User: The target is a bacterial CBS domain-containing protein.

Target sequence: MIERAIETEDIRALGLGAPITVRTDATLQEVVETLQARHIGCVLVVDPDGKLAGIFTERDLLTKVALRSLDWSKERVADFMTRDPETLRPEDRIAWALKLMHVGGYRHVPLTDADGRPVGVISVKDIVDYIVDLFPSPVLNLPPEPHQTAFSDGESGGEG

Starting nanobody, numbered sequentially: QVQLVESGGGLVQAGGSLRLSCVVSGSTLSNYLAGWYRQAPGKQRELVAAIDTRDVADYVDSVKGRFTISKDNAKKTVYLQMNSLKPEDTADYFCNLVPRGGGGQSVWGQGTQVTVSS

Advisor: All structures and binding outcomes here are computed predictions, not measurements.

User: Binder Asp58, in CDR2, has no reliable contacts, since the starting nanobody cannot be placed with confidence. Is the D58N variant predicted to bind worse?

Advisor: Yes, it is predicted to be worse. Its placement stays uncertain, so contacts cannot explain why.

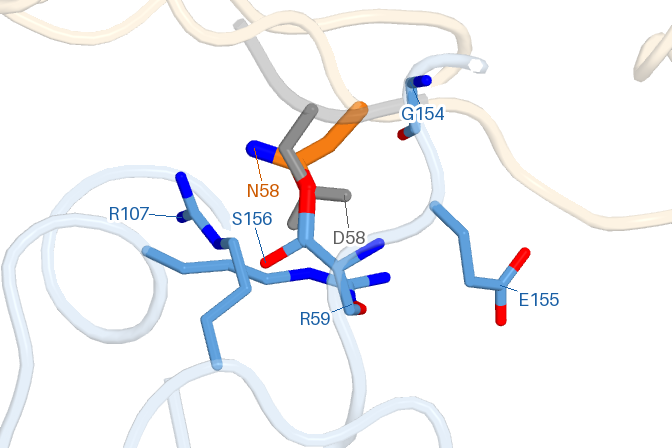
D58N near target Arg59 and Arg107, with the old side chain gray, the new one orange and target residues blue. These views use one predicted model apiece and draw its polar contacts as dashes; the text goes by what most predictions agree on, which may be fewer bonds.

User: CDR3's Gly101 and Gly103 also lack known partners. Should we expect G101H+G103Y to improve binding?

Advisor: No, expect a decline. There is still no dependable binding mode to interpret, and the starting sequence stays.

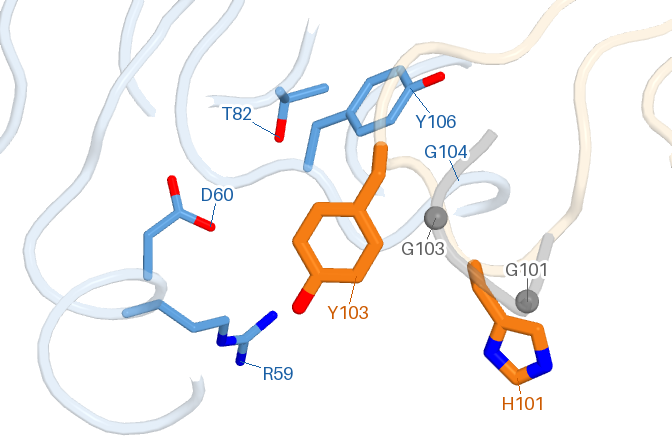
G101H+G103Y near target Arg59, Asp60 and Tyr106, with the old binder overlaid on the new pose.

User: Arg54 in CDR2 has no established contacts either. How would you classify R54E?

Advisor: Enhancing, as predicted, and it becomes the parent sequence. The nanobody now settles into a defined position, with Glu54 grazing target Lys125. Opposite charges may help, but so faint a contact explains little.

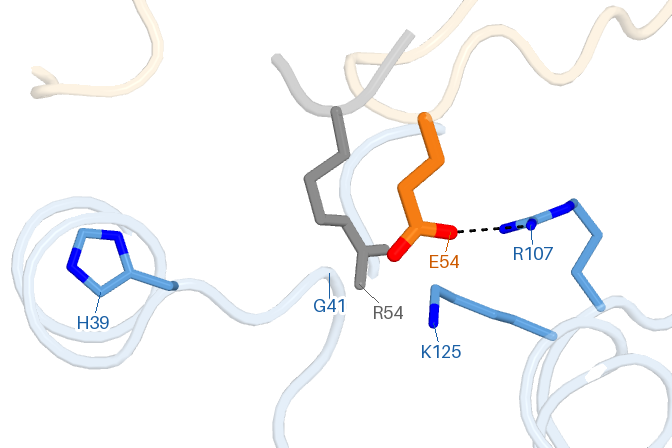
R54E with target His39, Arg107 and Lys125.

User: Binder Asp58 now lies against target Arg59 and forms a salt bridge with it. What does D58G do to affinity?

Advisor: It sharply lowers predicted affinity, and the placement becomes unreliable. Since neutral asparagine also fared worse, the negative charge probably matters.

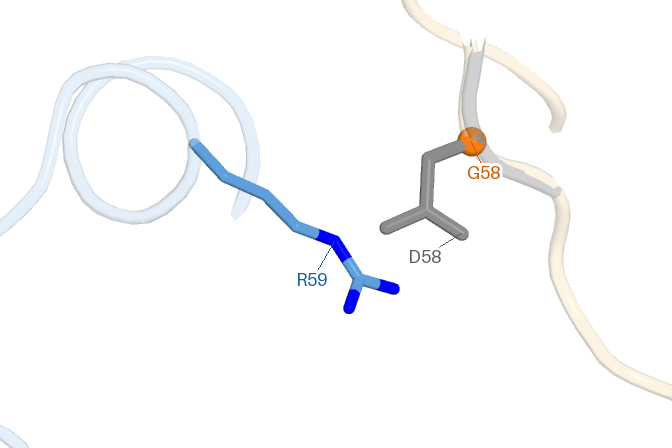
D58G overlaid on the earlier pose beside target Arg59.

User: In CDR1, Leu33 rests on target Glu58, Leu61 and Leu62, and Ala34 brushes that same Leu62. CDR3's Ser106 skims target Ala66. Which way does binding move with L33F+A34R+S106G?

Advisor: Steeply downward in the prediction, with no trustworthy binding mode. Larger CDR1 side chains may crowd the target helix, but no single replacement can be blamed.

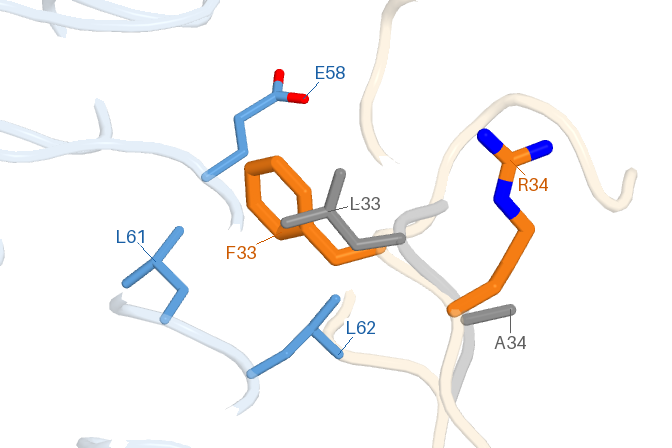
L33F and A34R overlaid on the earlier pose near target Glu58, Leu61 and Leu62.

User: Binder Gly103 only grazes target Gln29. Is G103A predicted to be worse than the parent sequence?

Advisor: No, it is predicted to be about equivalent and is not kept. Ala103 finds no lasting partner. Binder Pro99 gains contact with target Trp72, and Ser106 and Trp108 with target Ala66, without evident benefit.

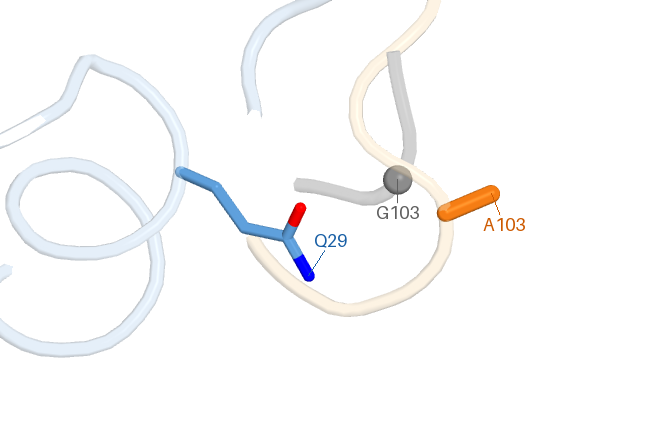
G103A beside target Gln29.

User: Binder Leu33 sits on target Glu58, Leu61 and Leu62. CDR2's Thr53 hydrogen-bonds to that glutamate, while CDR3's Arg100 salt-bridges it and bonds to target Ile40's backbone. Should we expect L33I+T53F+R100V to help?

Advisor: Yes, improvement is expected, and this is the new parent sequence. The nanobody shifts: Ile33 keeps target Glu58 and Leu62, while Phe53 and Val100 meet target Gln36. Binder Leu47, Asp52 and Val98 gain target Leu62, Glu58 and Leu61, respectively. Broader packing seems to outweigh the lost polar bonds, though the three replacements cannot be separated.

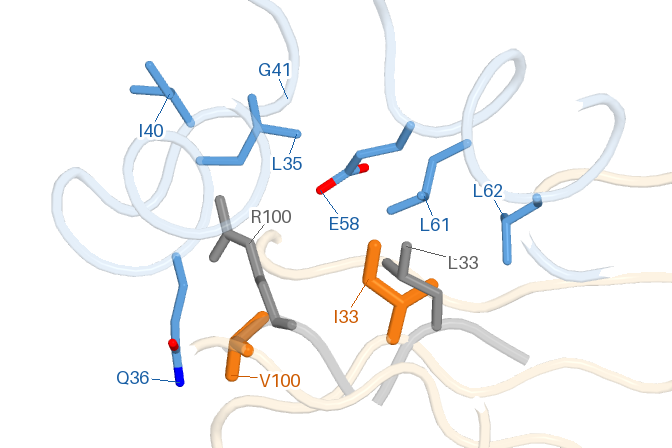
R100V and L33I with target Gln36, Glu58, Leu61 and Leu62.

User: Binder Ser106 hydrogen-bonds to the backbone of target Ala66. How would you classify S106R?

Advisor: Strongly detrimental in the prediction, leaving the placement uncertain. A long, charged side chain probably fits poorly where serine tucks against the target loop.

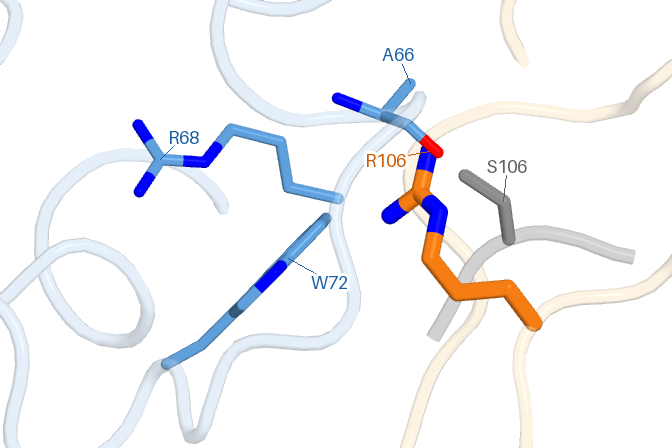
S106R overlaid on the earlier pose near target Ala66, Arg68 and Trp72.

User: Binder Val100 leans on target Gln36. What does V100Y do to affinity?

Advisor: It raises predicted affinity and is carried forward. In a shifted pose, Tyr100 covers target Val32 and Gln36, hydrogen-bonds to target Glu58 and makes a backbone-to-backbone bond with target Glu33. Binder Gln105 also bonds to target Leu70's backbone. In this loop, the ring and hydroxyl probably reach partners that valine cannot.

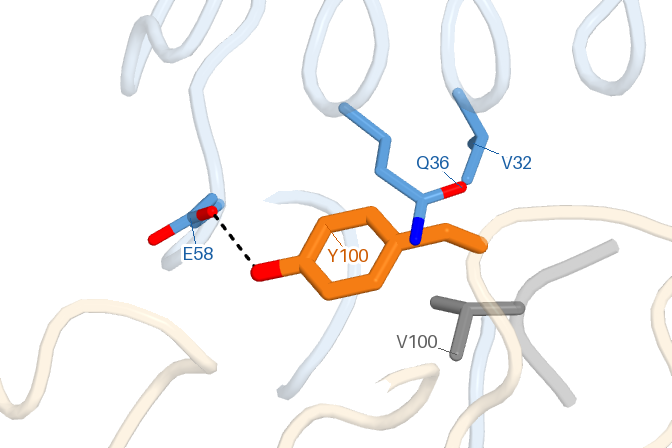
V100Y with target Val32, Gln36 and Glu58.

User: Binder Tyr100 has those contacts, and CDR2's Ala50 sits against target Leu62. Which way does binding go with A50G+Y100D?

Advisor: Far downward, as modelled, with no reliable placement. Both replacements remove packing surface, and aspartate might be repelled by target Glu58. Either could be responsible.

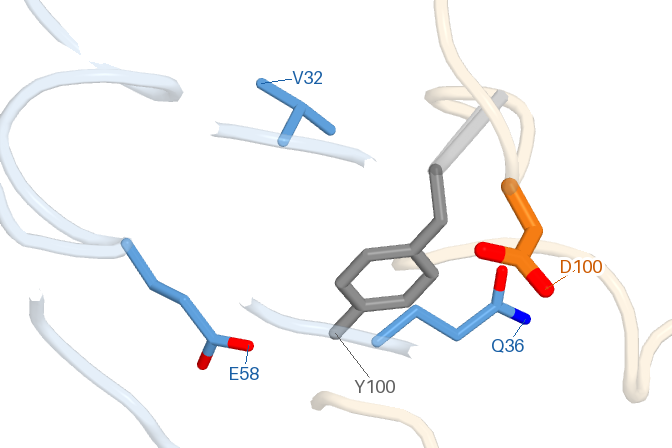
Y100D overlaid on the earlier pose near target Val32, Gln36 and Glu58.

User: Ser30 in CDR1 just brushes target Gln36. Is S30I predicted to bind worse?

Advisor: No, it is predicted to be about the same, so the parent sequence stands. Ile30 makes no consistent contact, suggesting it lies outside the interface.

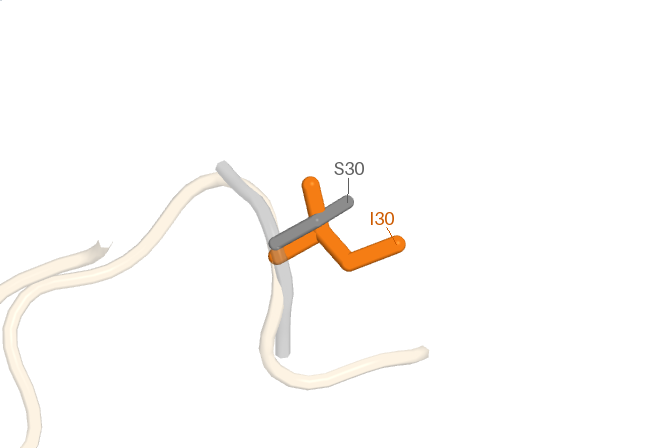
S30I, with no target residue close enough to draw.

User: Binder Glu54 rests on target His39, and Gln105 bonds to target Leu70's backbone. Should we expect E54R+Q105E to improve things?

Advisor: No, expect no meaningful change, and neither is kept. The nanobody moves, and Arg54 contacts target His39 and Ile40, bonds to the His39 backbone and salt-bridges target Glu58. Glu105 only skims target Ser69. Gain and loss may cancel, and arginine at 54 appears tolerable in this setting.

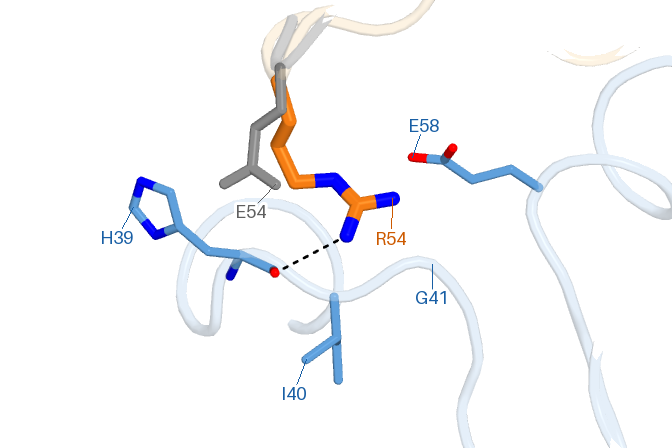
E54R with target His39, Ile40 and Glu58.

User: Binder Ile33 touches target Glu58 and Leu62, Glu54 touches target His39, and Tyr100 engages target Val32, Glu33, Gln36 and Glu58. How would you classify I33L+E54Y+Y100P?

Advisor: Detrimental to predicted binding. In a shifted pose, Leu33 trades target Leu62 for Leu61, Tyr54 adds a bond to target His39's backbone, and Pro100 merely grazes target Gln36. Binder Pro99 and Gly101 gain backbone bonds to that glutamine, but Ala50, Phe53 and Tyr59 each lose a contact. The losses plausibly dominate.

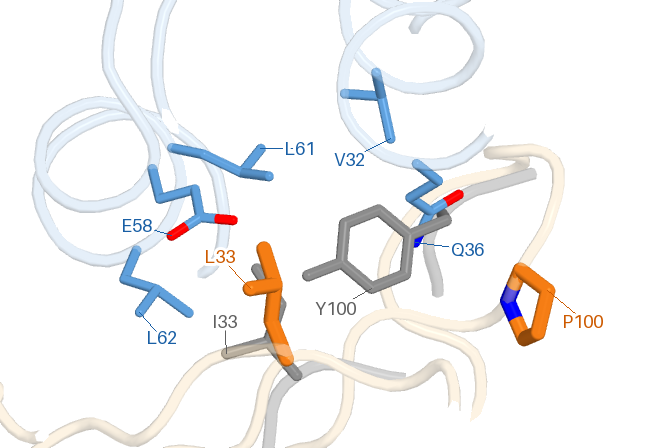
I33L and Y100P with target Val32, Gln36, Glu58, Leu61 and Leu62.

User: Binder Gly103 has no regular partner, while Gln105 bonds to target Leu70's backbone. What does G103N+Q105Y do to affinity?

Advisor: It greatly lowers predicted affinity. The pose changes, Asn103 remains unengaged, and Tyr105 only brushes target Leu70. That bond was also lost with E54R+Q105E at no net cost, so an altered loop shape may contribute.

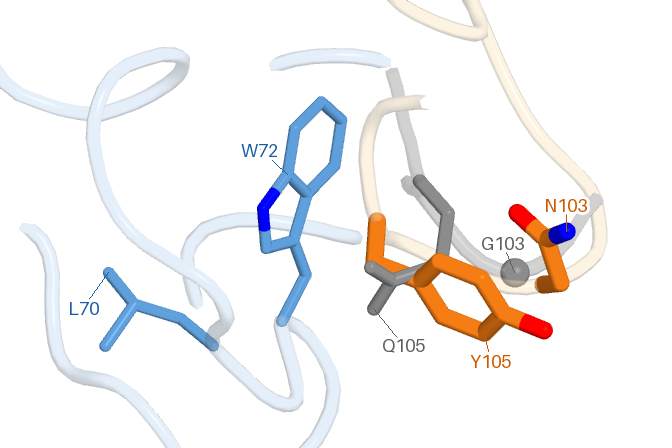
Q105Y and G103N near target Leu70 and Trp72.

User: Binder Pro99 lightly touches target Val32 and Trp72, and Tyr100 still engages target Val32, Glu33, Gln36 and Glu58. Which way does P99G+Y100V move binding?

Advisor: Upward in the prediction, giving a new parent sequence. Val100 has no stable contact, but the nanobody repositions. Gly99 and Asn31 make backbone bonds to target Gln36, Asp52 salt-bridges target Arg107, and Phe53 moves from target His39 to Leu35. Binder Tyr59 and Gly104 lose backbone bonds. Valine was predicted to trail tyrosine beside Pro99, so glycine's flexibility probably enables this arrangement.

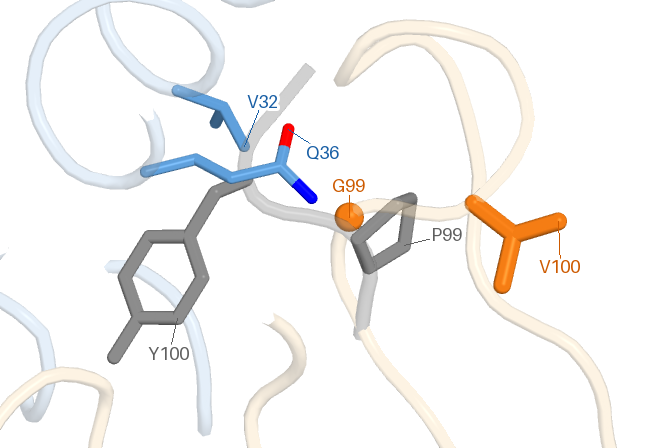
Y100V and P99G near target Val32 and Gln36, with the old binder overlaid on the new pose.

User: Binder Gly104 skims target Gln29 and Trp72, and Gln105 skims that tryptophan too. Is G104F+Q105E predicted to be worse?

Advisor: No, it is predicted to be better, and both are kept. Glu105 lies against target Trp72, while Phe104 has no persistent partner. Binder Val100 gains target Val32 and Glu33, and Phe53 gains a backbone bond to target His39. Val98 loses the tryptophan and Gly99 its bond. The pair may help by reshaping CDR3.

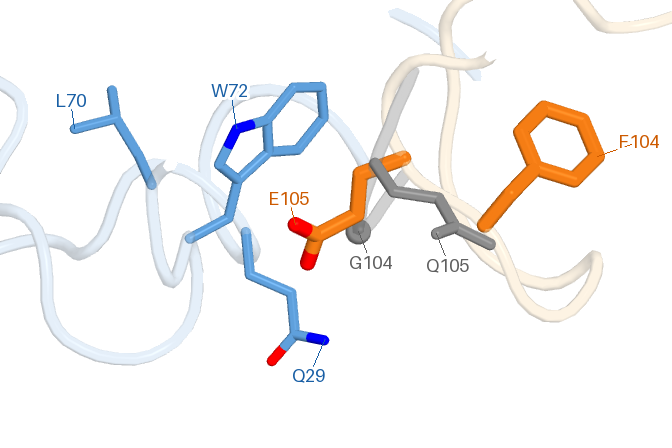
Q105E and G104F near target Gln29, Leu70 and Trp72.

User: Asn31 in CDR1 bonds through its backbone to target Gln36. Should we expect N31G to improve binding?

Advisor: No, expect little change, and Asn31 stays. Glycine makes the same bond, so the side chain seems dispensable.

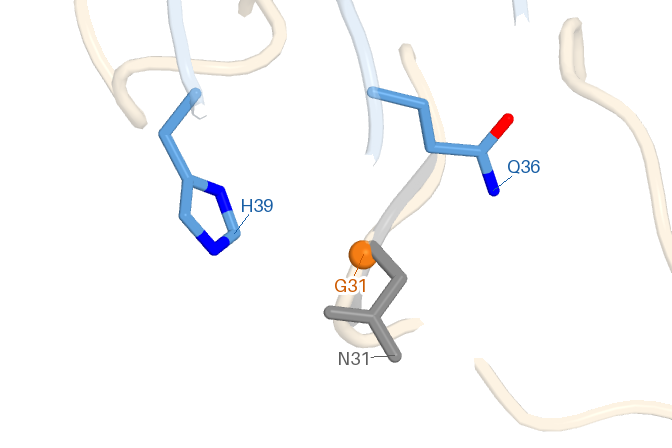
N31G with target Gln36 and His39.

User: Binder Phe53 nestles among target Val32, Leu35, Gln36 and Glu58, with backbone bonds to His39 and Glu58. Binder Asp58 salt-bridges target Arg59 and Arg107. Val100 contacts target Val32, Glu33 and Trp72, with a backbone bond to Gln36. How would you classify F53Y+D58F+V100G?

Advisor: Detrimental, as predicted. The nanobody shifts, leaving Tyr53 with only target Gln36 and Gly100 with only its backbone bond. Phe58 rests on target Glu58, Leu62 and Arg107, but both salt bridges vanish. Lost packing and charge pairing probably outweigh the new contacts, though each replacement's share is unknown.

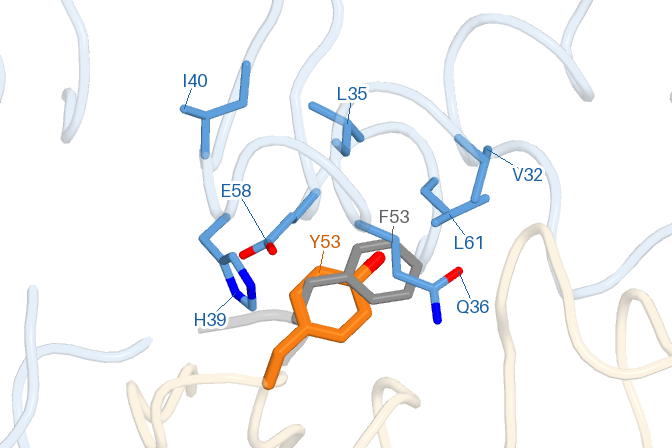
F53Y with target Val32, Leu35, Gln36, His39 and Glu58.

User: Which design is best overall, and what does this target want?

Advisor: The best carries L33I+T53F+R54E+P99G+R100V+G104F+Q105E. It is predicted to bind far better than the start, with a confidently modelled interface.

Final sequence: QVQLVESGGGLVQAGGSLRLSCVVSGSTLSNYIAGWYRQAPGKQRELVAAIDFEDVADYVDSVKGRFTISKDNAKKTVYLQMNSLKPEDTADYFCNLVGVGGGFESVWGQGTQVTVSS

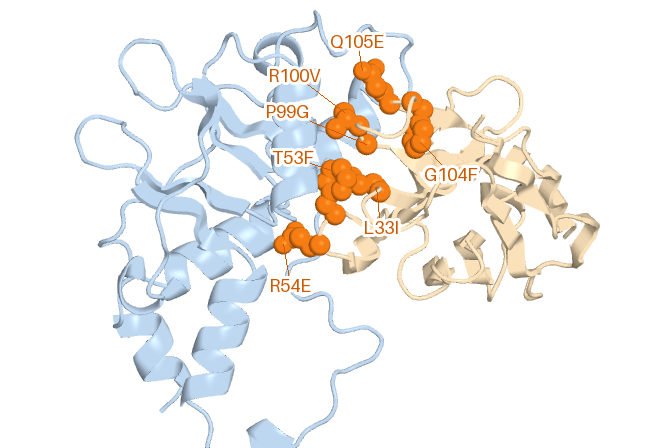
The final complex, with the target pale blue, the binder pale orange and side chains differing from the start as orange spheres.

The predictions favor nonpolar packing on the target's helices: binder Phe53 against Val32, Leu35 and Gln36, and binder Ile33, Leu47 and Val98 across Leu61 and Leu62. Framework Tyr37, Arg45 and Trp108 gather around target Leu67.

They also favor acidic binder residues facing the target's arginines, with Asp58 pairing with Arg59 and Arg107, and Asp52 with Arg107. In CDR3, they favor flexible Gly99 beside Val100, Phe104 together with Glu105, which meets target Trp72, and small, polar Ser106 against target Ala66.

The predictions argue against removing the charge at binder position 58 or putting arginine at 106. Bulky replacements at 33 and 34, aspartate at 100 and tyrosine at 105 are also suspect, though they were tried only in combinations. The side chains at binder positions 30 and 31 appear to matter little.